User: The target is a DUF2507 domain-containing protein from Bacillaceae.

Target sequence: MAKEKEEQEQIVQLDSSITVFGYELIRDVLLGDILGSDAADILYWGGKSLARRFPCVDADELSAFFIEAGWGQIELVKEHKKEMIYRLSGGLTKRRFDIQTDPAFTLESGFLAEQTAARFDTPAEAICHLNKRGKHVDITVKWE

Starting minibinder: STVPEILEEVLKHPKFQEIMKLLPKPMAEFIKIALPMLAEKVKNDPEKYEKYKKFLEDVMEFLNQ

Here is the predicted structure of the unmutated complex.
């Protein structure tokens, strides 16, 4: 019983390590090294594609998706009539700042933009602003 | 072998498909989207093409262990 539970916990932690490694290898290391300046645009459109596959209808679904995707903790910090500002933070976000000088968050930005576009049935776009000292990201989503 | 040929072998490899099932669905879908987009983006840049080809060859070597 105790040994089987420890083996199950090790398997789960290995799966999580593979997830973090896979994202870092593909998203942050390989795409950056291969594509250079083009990586950000590809990630942004990739995020929009993911949003169409995984619609989020409320803040709870959005937050759960970010955790499941390994993107970190997302919260709405300011809302205006045609603009929302989200903050992305948490341990996984801090890790990206610890590993890279200028980590890209265009994947998350494209996801938020497309979810917003679906919610309000109008085009939306997003840009991110890094806070390297605070190790968090503010993502501004605007729609017409 | 070309990047498109190696990529096809990776995407259909049974071990690759098993690894994708172990990942959270959003991450698995991202990888499946990113690999073909990379192939298309690098096809006309020889230096980037060879880097991606090497990456895919390393992935195939891992999958075939």

Reply: All structures and binding effects discussed here are computed predictions, not measurements.

User: Is the mutant with I33V and K48E a stronger binder than the starting sequence?

Reply: No, it's predicted to be weaker. The mutations shorten a hydrophobic side chain in binder helix 3 and reverse a charge in helix 4. Neither sequence can be placed reliably on the target, so contacts can't explain the loss. The starting design remains the parent sequence.

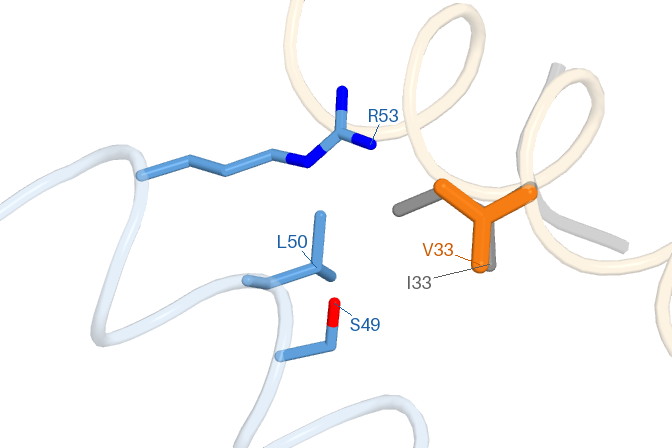
Binder mutation I33V, with the old side chain gray, the new one orange, and target S49, L50 and R53 blue. In every panel, a dashed line is a polar contact in that particular model; only those that persist from model to model count as bonds in the text.

User: Does the L23F, L35N and V42L mutant gain or lose affinity?

Reply: It loses predicted affinity. The binder acquires an aromatic ring in a loop, while helix 3 trades a leucine for a polar amide and a valine for a larger leucine. With no dependable model of the complex, the cause is unclear.

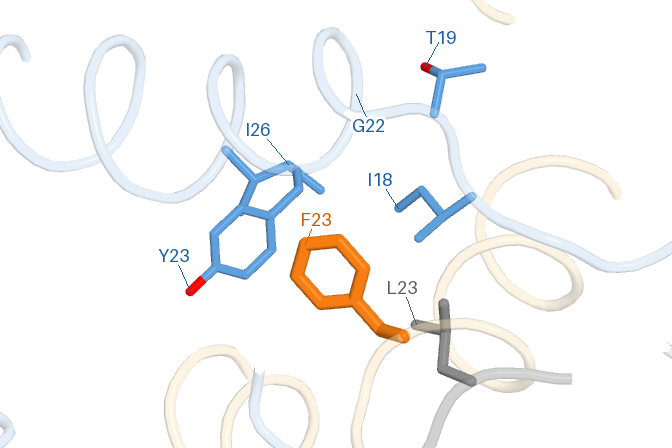
Binder mutation L23F, with target I18, Y23 and I26.

User: Do L22Y, L23I and M27R tighten or loosen the modelled complex?

Reply: They loosen it. Binder helix 2 gains a tyrosine, the loop a beta-branched side chain and helix 3 a positive charge. The binding geometry is still unresolved, so I can't single out a mutation, and none is kept.

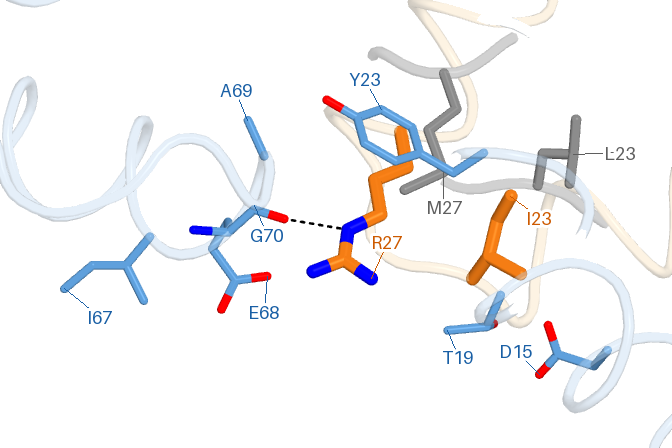
Binder mutations M27R and L23I, with target Y23, E68 and A69.

User: Is the effect of E8D with K48R on affinity positive, negative or null?

Reply: Strongly positive in the prediction, and this mutant becomes the parent sequence. The binder now has a well-defined position. Its R48, in helix 4, forms a salt bridge with target D38 and a hydrogen bond to the backbone of target L35, while its D8, in helix 1, makes no consistent contact. Arginine's broad guanidinium group may hold those partners better than lysine can, although the paired mutations leave the credit uncertain.

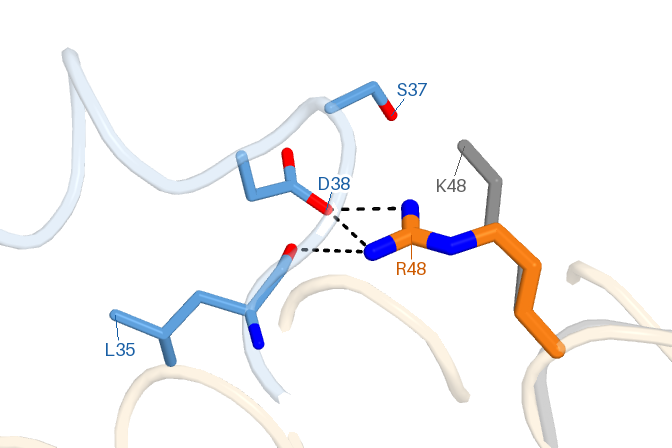
Binder mutation K48R, with target L35, S37 and D38.

User: Should I prioritize F30N with R48Y when choosing binders to make?

Reply: No, predicted binding falls sharply. In the parent sequence, F30 of helix 3 nestles among target L31, L43, G46 and L107, a nonpolar patch that probably suits asparagine poorly. Tyrosine at binder position 48 also lacks the charge to pair with target D38. The mutant has no reliable placement, and either change could be responsible.

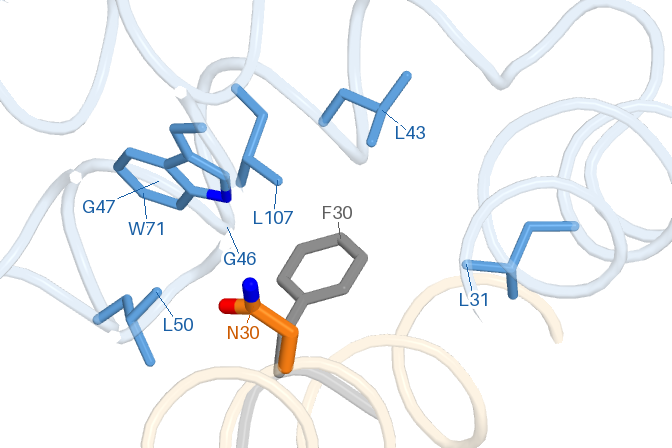
Binder mutation F30N, with target L31, L43, G46 and L107.

User: Does binding get worse or better with L23A and R48Y?

Reply: Much worse, according to the model, and the complex is poorly defined. Binder L23 only grazes target S16, I18 and I26 in the parent sequence, and alanine has still less reach. R48Y again removes the charge facing target D38, making it a shared suspect, though it isn't tested alone.

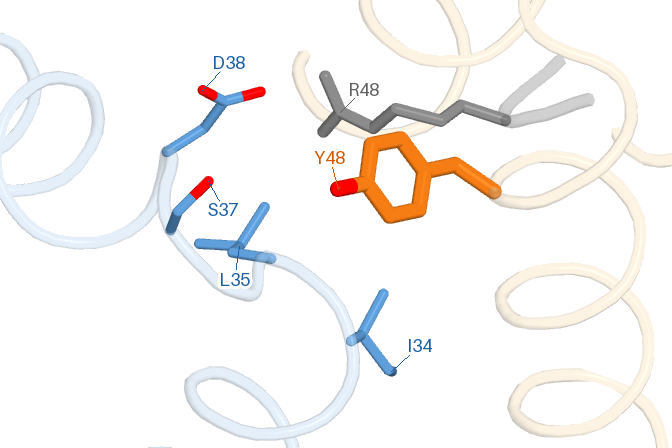
Binder mutation R48Y, with target I34, L35 and D38.

User: Is the mutant with L23N and E29K a stronger binder?

Reply: No, it's predicted to be far weaker, with no settled binding position. In the parent sequence, E29 of helix 3 forms a salt bridge with target R53 and rests against target F54. Lysine would plausibly turn that attraction into repulsion. Making binder position 23 polar may also cost the loop its light hydrophobic contacts.

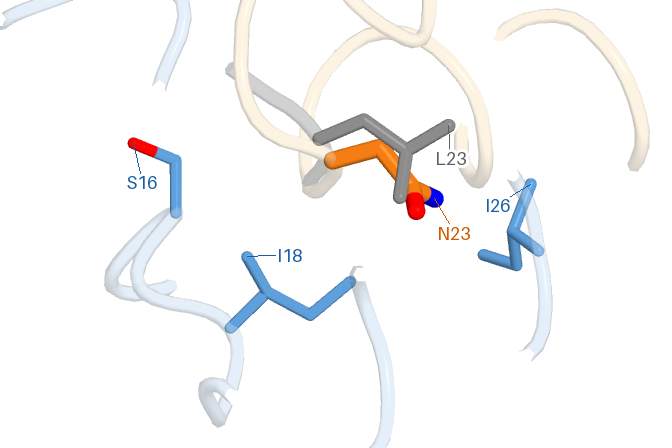
Binder mutation L23N, with target S16, I18 and I26.

User: Explain whether the L22S, L23Q and P24E mutant gains or loses affinity compared with the parent sequence.

Reply: It loses a great deal of predicted affinity. In the parent sequence, L22 skims target D15, S16 and S17, L23 brushes target I18 and I26, and P24 leans on target I18. All three become polar, and the binder no longer docks convincingly. Losing nonpolar surface along with proline's rigidity may unsettle the loop leading into helix 3.

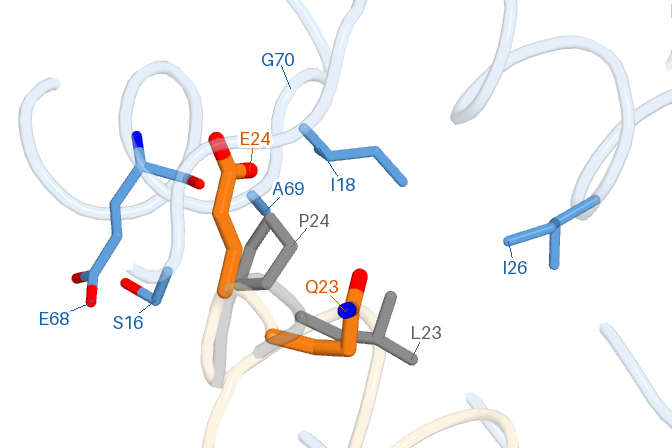
Binder mutations L23Q and P24E, with target S16, I18 and I26.

User: In the model, do K25E and K41Q tighten or loosen the complex?

Reply: They loosen it greatly. Both sit in binder helix 3. Position 25 touches target F54 with either charge, but Q41 keeps only the contact with target I42, giving up lysine's salt bridge to target D41 and its contact with target D38. The binder shifts, and its F30 parts from target L31. Removing positive charge beside those aspartates is a plausible cause, though K25E may contribute.

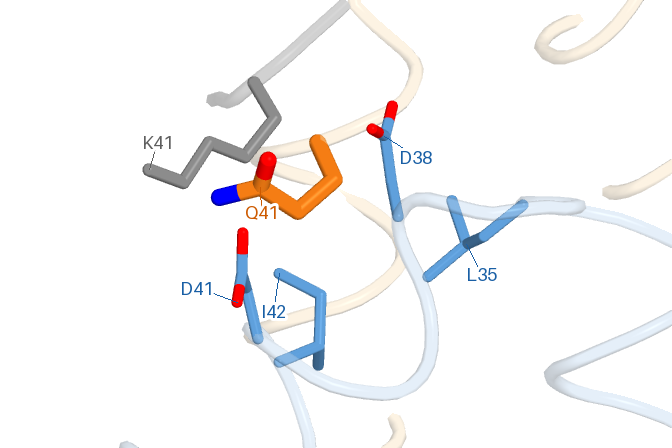
Binder mutation K41Q, with target D38, D41 and I42.

User: Is the combined effect of L22F, M27L and F55W positive, negative or null?

Reply: Positive for predicted affinity, so all three enter the parent sequence. Binder F22 lightly touches target S17 and I18, L27 takes over methionine's contacts with target Y23 and I26, and W55 in helix 4 lies against target I34 as phenylalanine does. Binder I31 also reaches target L31. A snugger hydrophobic fit is possible, but such similar contacts don't reveal which mutation helps.

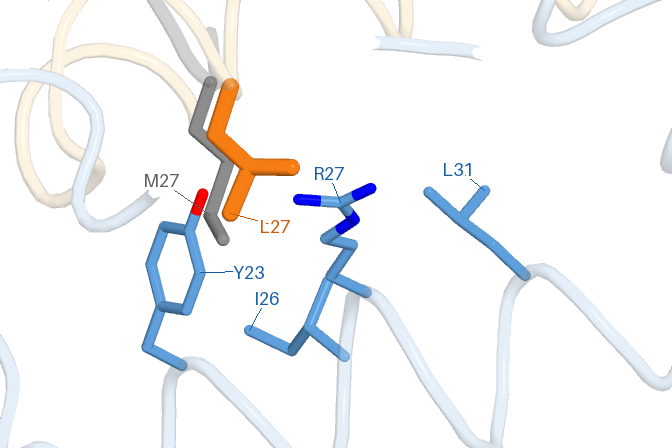
Binder mutation M27L, with target Y23 and I26.

User: Should I prioritize the mutant with K25E, L38M and R48K?

Reply: No, its expected binding drops steeply. Binder E25 sits against target F54. In helix 3, M38 keeps leucine's contacts with target I34 and L35 but exchanges target I42 for L30 and L31. Binder K48 retains both the salt bridge and the backbone hydrogen bond. Elsewhere, binder P24 loses target I18 and Y23, yet other contacts form, so the size of the drop isn't readily explained.

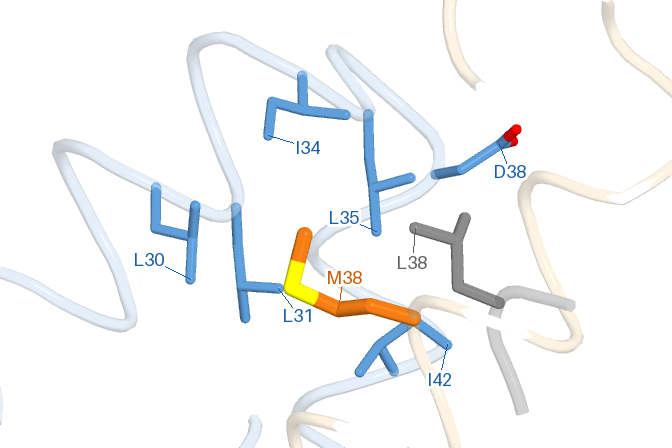
Binder mutation L38M, with target L30, L31, I34, L35 and I42.

User: Can you tell me whether binding gets worse or better with E29I, F30Y and R48Q?

Reply: Far worse, the prediction suggests, with no trustworthy arrangement of the complex. The binder loses the charges that pair with target R53 and D38. Its Y30 would also bring a hydroxyl among target L31, L43 and L107, where burying a polar group is probably costly.

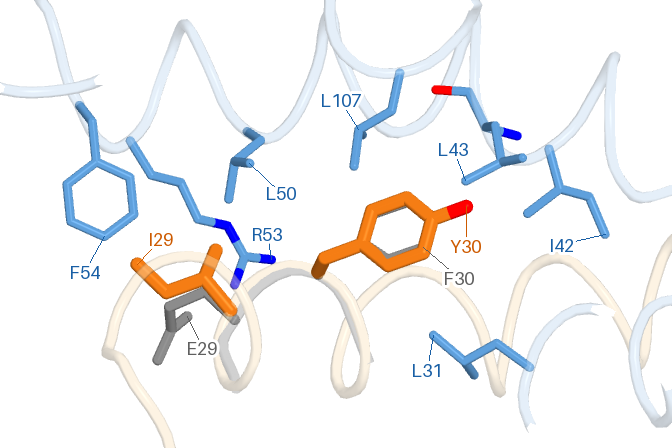
Binder mutations F30Y and E29I, with target L31, L43, R53 and F54.

User: Does combining M37I and L38R give a stronger binder?

Reply: No, a much weaker one in the model, and its placement is uncertain. In helix 3 of the parent sequence, M37 lies against target I42 and W45, and L38 against target I34, L35 and I42. Arginine would put a charge into this hydrophobic patch, and isoleucine may lack methionine's flexible reach.

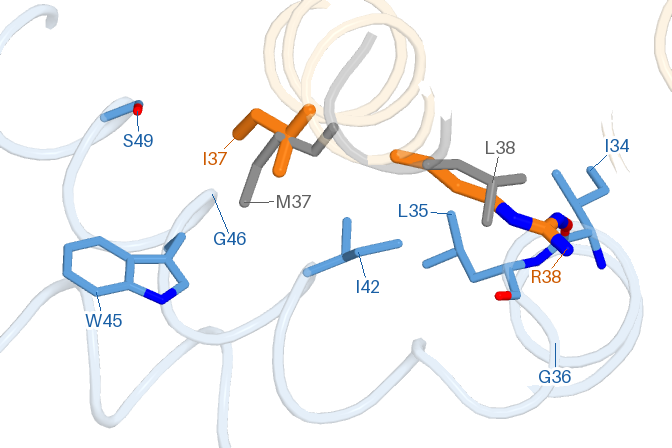
Binder mutations L38R and M37I, with target I34, L35, I42 and W45.

User: Does the A34V, W55F and N64S mutant gain or lose affinity?

Reply: Neither; predicted affinity is about the same, so the parent sequence stays. In binder helix 3, A34 just reaches target L35 and I42, whereas V34 meets target I26 and L31 as the binder shifts. Binder position 55 moves from target I34 to L30, and position 64 has no lasting contact either way. Gains and losses seem to cancel.

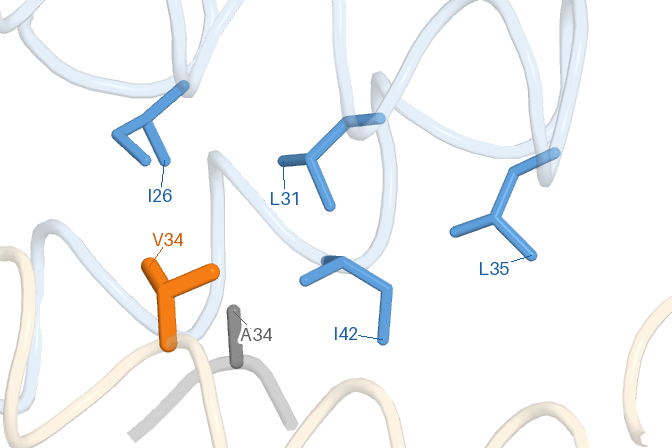
Binder mutation A34V, with target I26, L31, L35 and I42.

User: Do E29P and F30L tighten or loosen the computed complex?

Reply: They loosen it. Binder P29 touches target R53 and F54 but can't form glutamate's salt bridge. Binder L30 stays in the hydrophobic patch, gaining target L50 while losing target L31 and I42, and binder I33 loses target L50 and R53. A new salt bridge from binder K25 to target E68 apparently doesn't compensate.

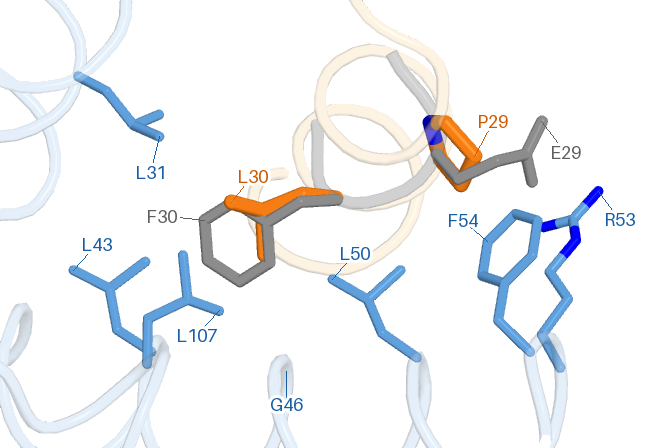
Binder mutations F30L and E29P, with target L31, L50, R53 and F54.

User: Is the effect of L27M with P36N positive, negative or null?

Reply: Positive in the prediction, and both are carried forward. Binder L27 contacts target Y23 and I26, while the restored methionine reaches target Y23, R27, W71 and L107. Binder position 36 makes no persistent contact before or after, but removing a proline within helix 3 may let that helix sit better. Because an earlier improvement includes the reverse mutation, M27L, any advantage of methionine may depend on its surroundings.

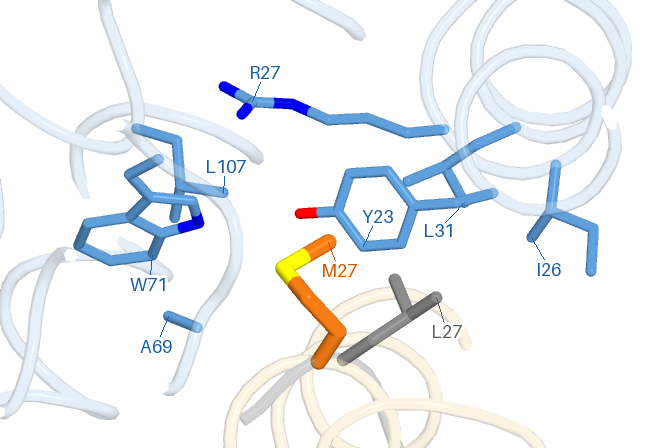
Binder mutation L27M, with target Y23, R27, W71 and L107.

User: Which design is best overall?

Reply: That latest mutant, which differs from the start by E8D, L22F, P36N, K48R and F55W. It's predicted to bind far better than the starting design, through a confidently modelled interface.

Final sequence: STVPEILDEVLKHPKFQEIMKFLPKPMAEFIKIALNMLAEKVKNDPERYEKYKKWLEDVMEFLNQ

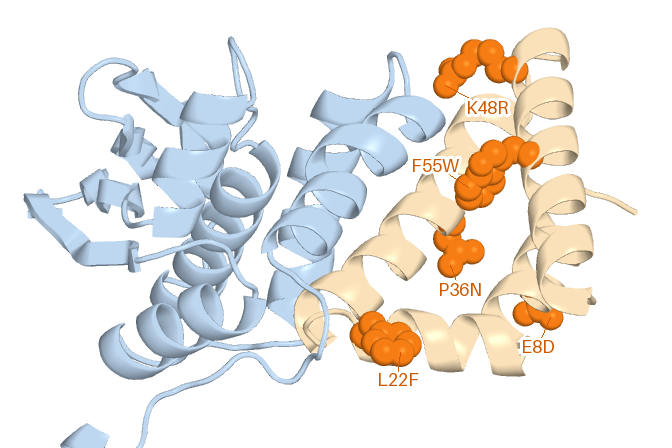
The whole final complex, with the target pale blue, the binder pale orange and side chains that differ from the start as orange spheres.

User: What does this target want from a binder?

Reply: The predictions favor a hydrophobic face on binder helix 3. At its center, F30 sets a nonpolar ring among target L31, L43, G46, L50 and L107. Around it, binder P26, M27, I33, A34, M37 and L38 cover the adjoining target helices. Binder Y52 and W55 add aromatic contacts with target I34, binder L23 and P24 supply a nonpolar loop, and the backbone of binder F22 hydrogen-bonds to that of target I18.

At the edges, they favor complementary charges: binder E29 for target R53, binder K41 for target D41, and binder R48 for target D38. They disfavor removing or reversing those charges, making the loop or binder position 30 polar, and putting a charge at binder position 38. Proline within helix 3 may also be best avoided at positions 29 and 36. Every mutant combines changes, so these preferences for individual positions remain inferences.